Designing an antibody Fv against GloC

The target is hydroxyacylglutathione hydrolase GloC from Candidatus Acetothermia bacterium.

Target sequence: MVFQVLETPGHTPGSVTFKSGGMLFTGDTLFAGSCGRTDFPGGDWRAMLASLKRLYELPGEFKVYPGHEWTTTLGDERRTNCFMRQALDEA

Starting heavy chain (HC) and light chain (LC), each numbered sequentially: VH: EVQLQQSGTVLARPGTSVKMSCKASGYTFTKHLIHWVKQRPGQGLEWIGSIIPRYDDTNYKQKFKGKAKLTAVTSASTAYMEVNSLTNEDSAVYYCTRFGQFKGFAYWGQGTLVTVSA VL: DIQMTQTTSSLSASLGDRVTIGCRASQDVSKFVNWYQQKPDGAVRLLIYYANKLHSGVPSRFSGSGSGTHFSLTISNLEQEDIGTYFCHQMYRYPTTFGSGTKLEIK

Structure prediction before any mutation:
Amino acid sequence: MVFQVLETPGHTPGSVTFKSGGMLFTGDTLFAGSCGRTDFPGGDWRAMLASLKRLYELPGEFKVYPGHEWTTTLGDERRTNCFMRQALDEA
Amino acid sequence: EVQLQQSGTVLARPGTSVKMSCKASGYTFTKHLIHWVKQRPGQGLEWIGSIIPRYDDTNYKQKFKGKAKLTAVTSASTAYMEVNSLTNEDSAVYYCTRFGQFKGFAYWGQGTLVTVSA
Amino acid sequence: DIQMTQTTSSLSASLGDRVTIGCRASQDVSKFVNWYQQKPDGAVRLLIYYANKLHSGVPSRFSGSGSGTHFSLTISNLEQEDIGTYFCHQMYRYPTTFGSGTKLEIK
Repeated sequence: MVFQVLETPGHTPGSVTFKSGGMLFTGDTLFAGSCGRTDFPGGDWRAMLASLKRLYELPGEFKVYPGHEWTTTLGDERRTNCFMRQALDEA
Repeated sequence: EVQLQQSGTVLARPGTSVKMSCKASGYTFTKHLIHWVKQRPGQGLEWIGSIIPRYDDTNYKQKFKGKAKLTAVTSASTAYMEVNSLTNEDSAVYYCTRFGQFKGFAYWGQGTLVTVSA
Repeated sequence: DIQMTQTTSSLSASLGDRVTIGCRASQDVSKFVNWYQQKPDGAVRLLIYYANKLHSGVPSRFSGSGSGTHFSLTISNLEQEDIGTYFCHQMYRYPTTFGSGTKLEIK
């Protein structure tokens, strides 16, 4: 199985998302209806929004596996995730 | 400067539809969401839904699904909202608004008054 | 849905007063609360975002505080132009929701 690594900083500067086939392993970046906290040392809200935008813009549909909590789909999060949709307001 | 210019007052009969507009200027239309907010007379603000014009991607508060339809014409930098099957409960001022750079709704249209009467 | 509750529907105060408007969320919304002013003519403007950040061009006599479920807006040194209705707003979960508003009048 081959994983593509996407840099998705925000929760930490080194946060990544693994992409394989129709799956995304989003760690502490994207959760169902939420995103990772950015108020700990090394967190960065602007970086989180840029990362969420990068995930939104991925072509196609993906099953999303966060670091913990419920699974979801990228299609559902594009439509309903408040933080992901706000990330499309470019600075 | 960012401006959202809304269409004028509408007087409508019950059971009809209304389509109102929100023309954007002062920014790149496809780079920002447009949100719509309802205010009935003497009442507070209620979020209806939003559209991402670049992707024609909409979401709605549940009570407005099937009642309101959000669209955008990117070549005209204009967002639209159509409200169907009008009743007295649809009489309200409708605002379009835009989120501002990691902030709340920083830019508001002037509102469109819709009055539904028999 | 997350309810935003402003228990005070109206306030009457004098010029120069300090007033505080409260807002409670039905569940934790972190600091994702904004405050708006609606003038009597219907015009709406953003005052505070992210619970306590002052929006550009808003006088520094406006301030916000809170996190989680309890939030407040404070207006120091009340001026005539501050007449209007004030709304809190959570932008943490869809549907994004507003408080019912607090109408501010000058005695």

All structures and binding effects here are predicted by computation, not measured in a laboratory.

The first variant combines HC F99G, HC F102Q and LC Y94N. In the starting CDR-H3, F99 rests on target Q86 and F102 on target R46 and L49, while LC Y94 covers target T80, N81, C82 and R85. Is the variant predicted to bind more tightly than the start?

Yes, more tightly, and it becomes the working design, the base for every variant until a better one replaces it. HC G99 grazes target D89, HC Q102 meets target W45, and LC N94 keeps only target T80. HC L33 gains packing on target D89, though some contacts with target E90 and C82 disappear. Shedding aromatic bulk may let the loops settle, but the contacts do not clearly explain the gain.

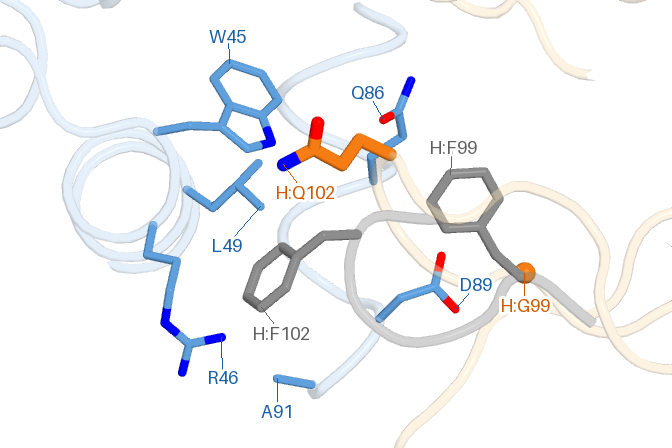
HC F102Q and F99G near target W45, R46, L49, Q86 and D89, with old side chains gray, new ones orange and target residues blue. Dashes in these pictures mark polar contacts in a single prediction; the text goes by what most predictions agree on, which may be fewer bonds.

Next come HC L33P and LC N94T. HC L33, in CDR-H1, lies against target R85, L88 and D89, and its backbone hydrogen-bonds to that aspartate. LC N94 touches target T80. Where does predicted binding stand relative to the working design?

Far behind, with no reliable pose. Proline lacks both leucine's reach and a backbone NH, so it may disturb packing and loop shape together.

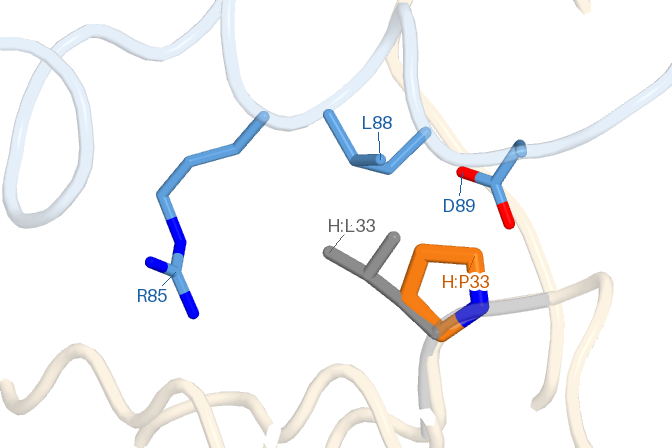
HC L33P, overlaid on the earlier pose, with target R85, L88 and D89.

Consider HC K31P, HC I52V and LC Y92S. HC K31 holds target E90 through a salt bridge and a backbone hydrogen bond. HC I52 nestles against target Y56, R85 and L88, and LC Y92 against target F83. What is the expected consequence for binding?

Greatly reduced binding, and the complex cannot be modelled confidently. Losing the positive charge and shrinking two packing side chains could each contribute.

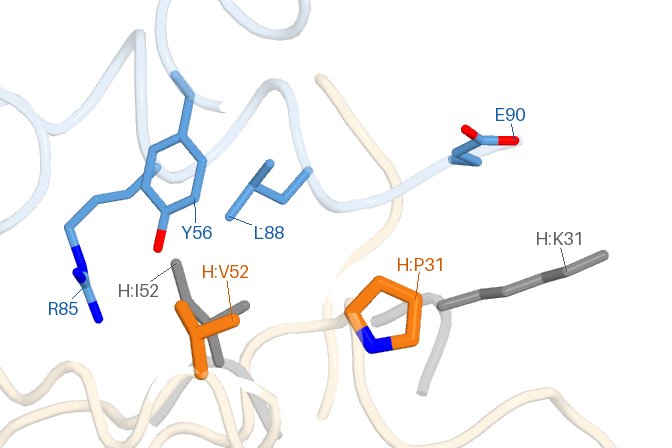
HC I52V and K31P with target Y56, R85, L88 and E90.

Another variant pairs HC Y55L with LC F32E. HC Y55, in CDR-H2, contacts target Y56 and L88 and hydrogen-bonds to target E57. LC F32, in CDR-L1, lies against target W45 and F83. Is tighter binding predicted?

No, far weaker binding, with no dependable placement. Leucine cannot supply the tyrosine's hydrogen bond, and glutamate probably suits the aromatic patch poorly.

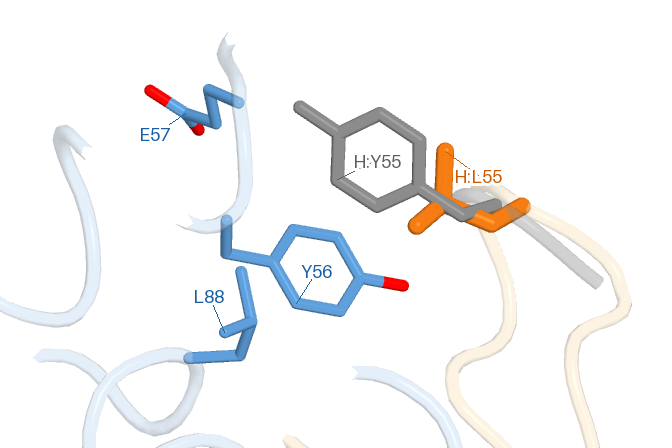
HC Y55L, overlaid on the earlier pose, with target Y56, E57 and L88.

HC K31E reverses the charge paired with target E90, while HC G99Y puts a ring where glycine skims target D89. Where does this variant fall in modelled binding?

Far behind the working design, its pose uncertain. Glutamate would plausibly repel target E90, and tyrosine may crowd the space beside CDR-H3.

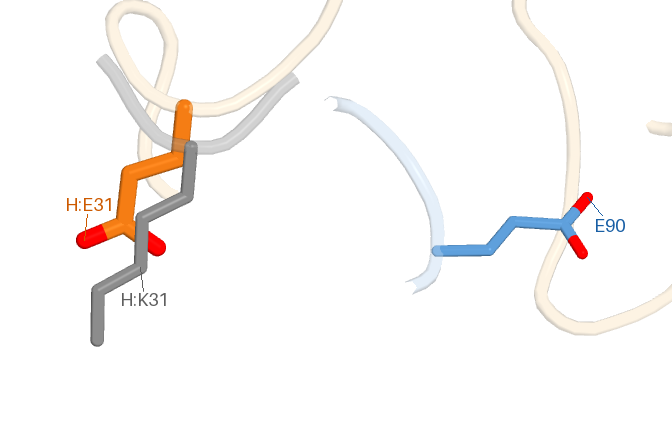
HC K31E with target E90.

Now take HC Y55H and N59Y, both in CDR-H2. The old tyrosine meets target Y56, E57 and L88. The asparagine touches target R79 and R85 and hydrogen-bonds to the former's backbone. What happens to predicted binding?

It drops sharply, and no convincing complex emerges. Histidine may fall short of target E57, while the new tyrosine may be too large beside the arginines.

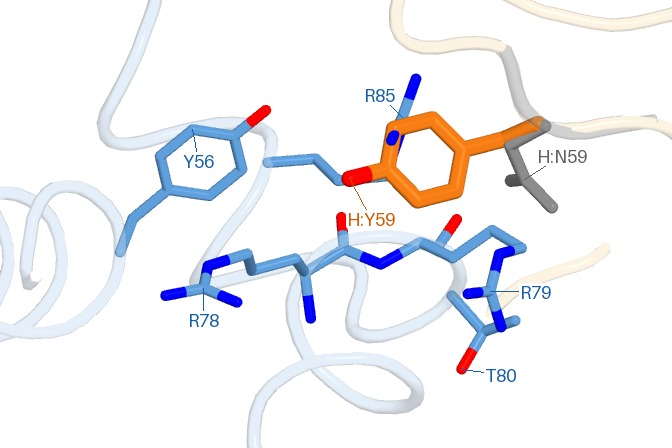
HC N59Y, overlaid on the earlier pose, near target R79, T80 and R85.

HC K31N, HC Q102W and LC F32Y arrive together. They replace the salt bridge to target E90, the glutamine on target W45, and the ring against target W45 and F83. Is this variant expected to bind more tightly than the working design?

No, much less tightly, and its contacts cannot be assigned with confidence. Lost charge pairing and crowding around target W45 are both possible causes.

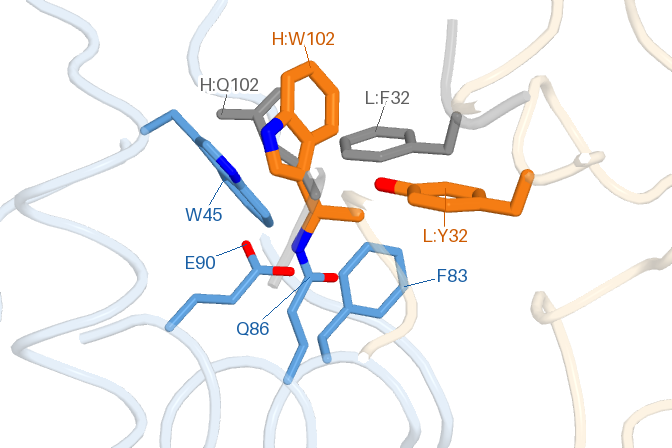
HC Q102W and LC F32Y with target W45, F83, Q86 and E90.

The next mutations are HC K31L, HC R54H and LC R93Q. HC K31 pairs with target E90, whereas HC R54 only brushes target E57, and LC R93 lightly touches target G33, S34, C82 and F83. Where do the predictions place this variant?

Far behind, without a trustworthy pose. All three mutations remove positive charge, and the lysine's salt bridge seems the likeliest loss to matter.

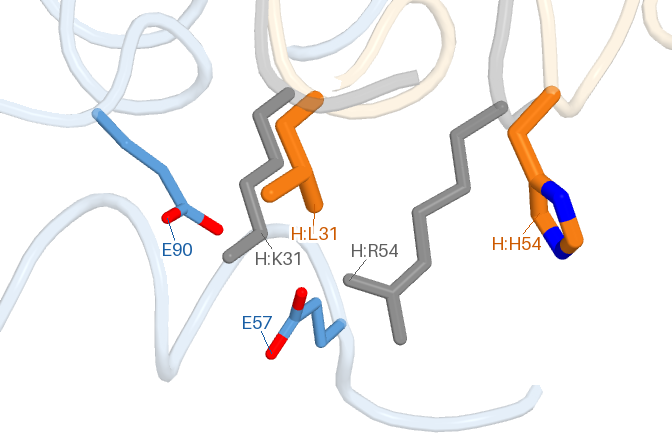
HC K31L and R54H, overlaid on the earlier pose, with target E57 and E90.

Suppose HC Y55I joins LC R93S and N94Y. HC Y55 engages target Y56, E57 and L88. In CDR-L3, R93 makes glancing contacts and N94 sits on target T80. What is the computed effect on binding?

A large reduction. LC Y94 regains its original contacts with target N81, C82 and R85, and LC S93 grazes target C82, but HC I55 retains only target Y56. The restored LC packing apparently cannot offset the losses at target E57 and L88, or may itself be unhelpful.

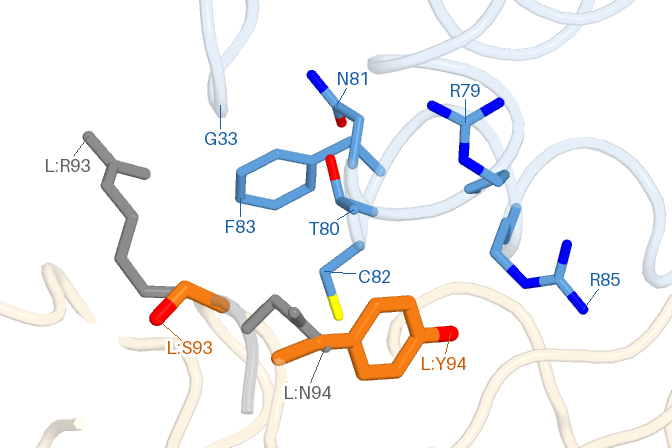
LC N94Y and R93S near target G33, T80, N81, C82, F83 and R85.

HC I52W and N59H change two neighbours of target R85. The isoleucine also touches target Y56 and L88, and the asparagine bonds to the backbone of target R79. Does modelled binding tighten?

No, it weakens greatly, leaving no credible pose. Tryptophan may overfill a space that fits isoleucine, and histidine may not reproduce the hydrogen bond.

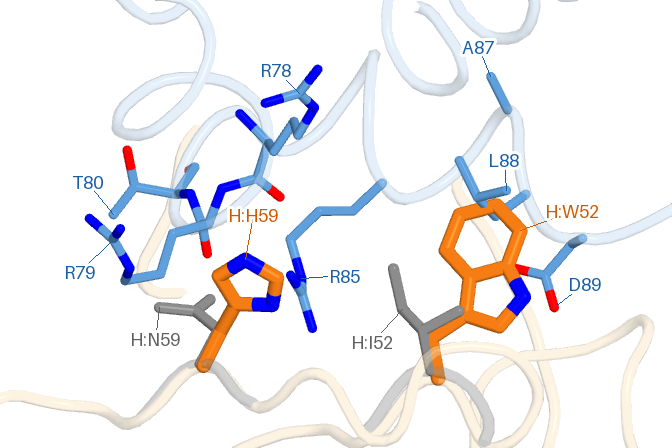
HC I52W and N59H, overlaid on the earlier pose, near target R79, R85 and L88.

HC S50G removes a hydroxyl that bonds to target R85, and HC Y55L replaces the tyrosine spanning target Y56, E57 and L88. Where does the pair stand in predicted binding?

Far behind the working design, with the binding geometry unresolved. Deleting hydrogen-bonding groups at both CDR-H2 sites is a reasonable explanation.

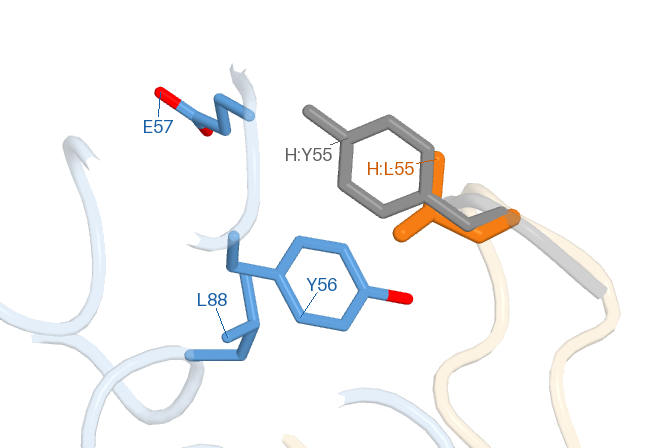
HC Y55L, overlaid on the earlier pose, beside target Y56, E57 and L88.

HC S50Q lengthens that same partner of target R85, while LC F32M replaces the ring against target W45 and F83. What binding consequence is expected?

Greatly reduced binding. HC Q50 still bonds to target R85, and LC M32 still touches both aromatics. However, HC L33 loses its packing on target R85, and LC N94 shifts from target T80 to C82. The longer glutamine may displace neighbouring contacts, and methionine may fit less well than a flat ring.

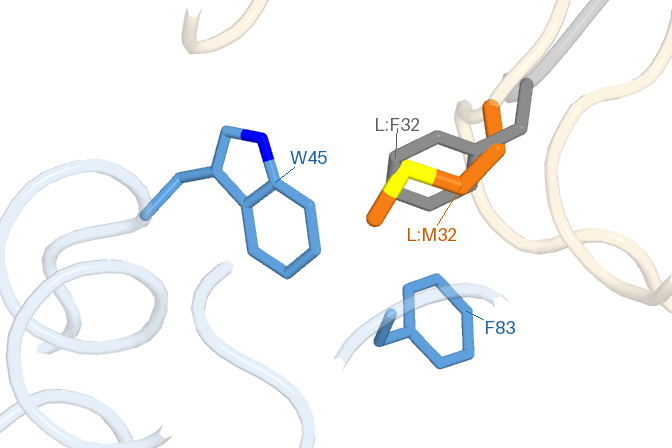
LC F32M with target W45 and F83.

Now consider HC K31R with HC G100V. The lysine forms the salt bridge to target E90, and the CDR-H3 glycine hydrogen-bonds through its backbone to target D89. Is the variant predicted to bind more tightly than the working design?

Yes, more tightly, and both mutations enter the working design. HC R31 preserves the salt bridge and backbone bond, while HC V100 trades glycine's bond for packing on target A91. Neighbouring HC Q101 gains hydrogen bonds to the backbones of target A87 and E90 and rests against the latter. Valine may position CDR-H3 better while arginine maintains the charge pair, though neither mutation is tested alone.

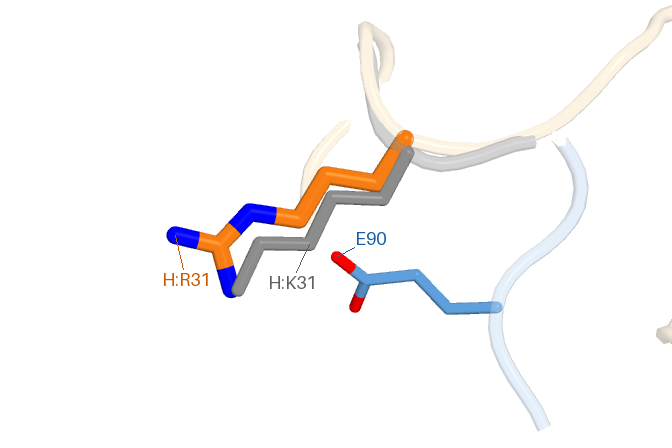
HC K31R with target E90.

HC I52M and V100L exchange hydrophobic residues, the isoleucine on target Y56, R85 and L88 and the valine on target A91. Where does predicted binding stand against the updated working design?

Far behind, with no reliable arrangement of the partners. Both mutations remove branching next to the backbone, suggesting that shape matters as well as hydrophobicity.

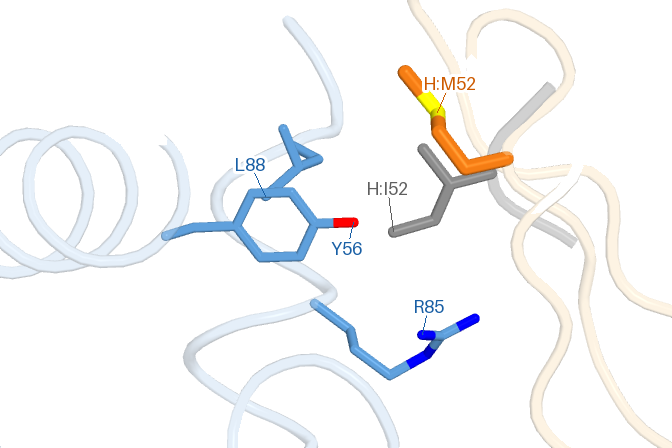
HC I52M, overlaid on the earlier pose, with target Y56, R85 and L88.

Take HC L33Y, HC N59M and LC R93P. HC L33 contacts target R85, L88 and D89, HC N59 lies against target R79 and R85, and LC R93 skims the surface around target C82. How does computed binding respond?

It falls steeply, and the pose is in doubt. Tyrosine may crowd the target helix, methionine removes a polar group beside the arginines, and proline could distort CDR-L3.

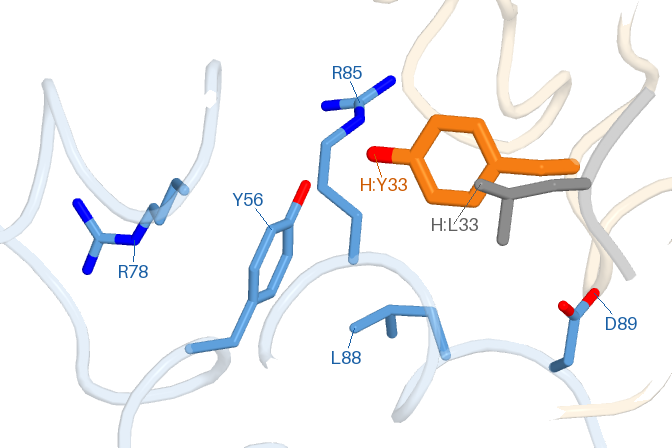
HC L33Y, overlaid on the earlier pose, near target Y56, R85, L88 and D89.

HC N59D adds negative charge where asparagine touches target R79 and R85, and LC F32W enlarges the ring on target W45 and F83. Is tighter binding expected?

No, this variant is predicted to bind less tightly. Both new residues keep the same partners, and LC N94 gains a hydrogen bond to the backbone of target T80, but HC R54 approaches the like-charged target K53. That repulsion or the larger ring may outweigh any new attraction.

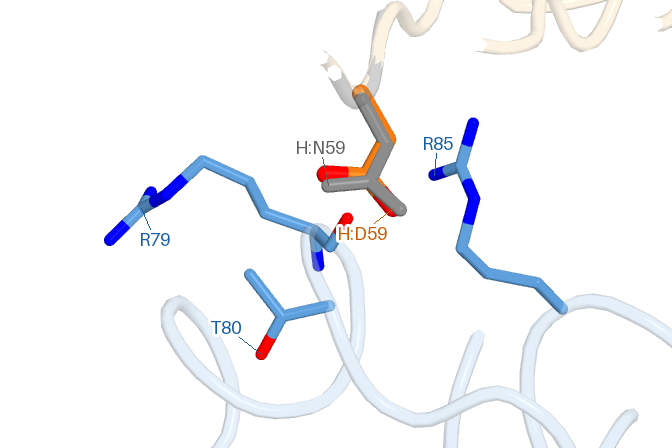
HC N59D with target R79, T80 and R85.

The best design carries HC K31R, F99G, G100V and F102Q with LC Y94N. It is predicted to bind far better than the start, with a confidently modelled interface.

Final sequences: VH: EVQLQQSGTVLARPGTSVKMSCKASGYTFTRHLIHWVKQRPGQGLEWIGSIIPRYDDTNYKQKFKGKAKLTAVTSASTAYMEVNSLTNEDSAVYYCTRGVQQKGFAYWGQGTLVTVSA VL: DIQMTQTTSSLSASLGDRVTIGCRASQDVSKFVNWYQQKPDGAVRLLIYYANKLHSGVPSRFSGSGSGTHFSLTISNLEQEDIGTYFCHQMYRNPTTFGSGTKLEIK

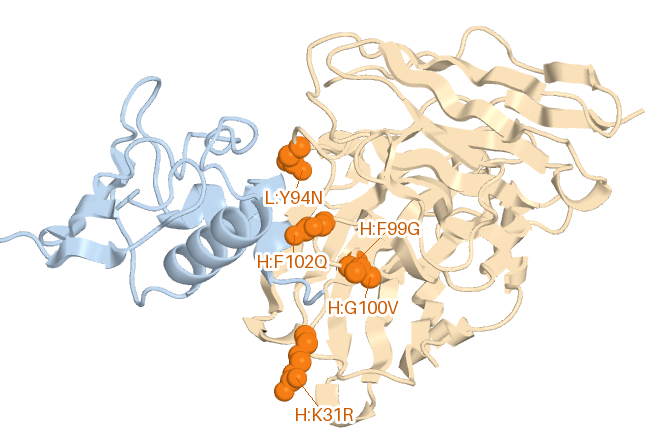
The whole final complex, with the target pale blue, the binder pale orange and side chains that differ from the start as orange spheres.

The predictions favor a binder that grips the target's C-terminal helix and tail. Around target Y56, R85 and L88, they favor the aliphatic HC L33 and I52, the small polar HC S50 and N59, and HC Y55, whose hydroxyl can reach target E57. HC D57, never varied, supplies a salt bridge to target R85. Along the tail, they favor a positive residue at HC 31 for target E90, valine at HC 100 for target A91, and HC Q101 for hydrogen bonds to the target backbone.

The aromatic patch of target W45 and F83 is met by LC F32, LC Y92 and HC Q102, while HC 99 and LC 94 appear to suit smaller residues than their original rings. Because mutations always come in groups, these preferences remain inferences. The predictions favor avoiding lost charge at HC 31, proline in the contacting loops, replacement of HC Y55 or LC F32, and changes of size or shape around target R85.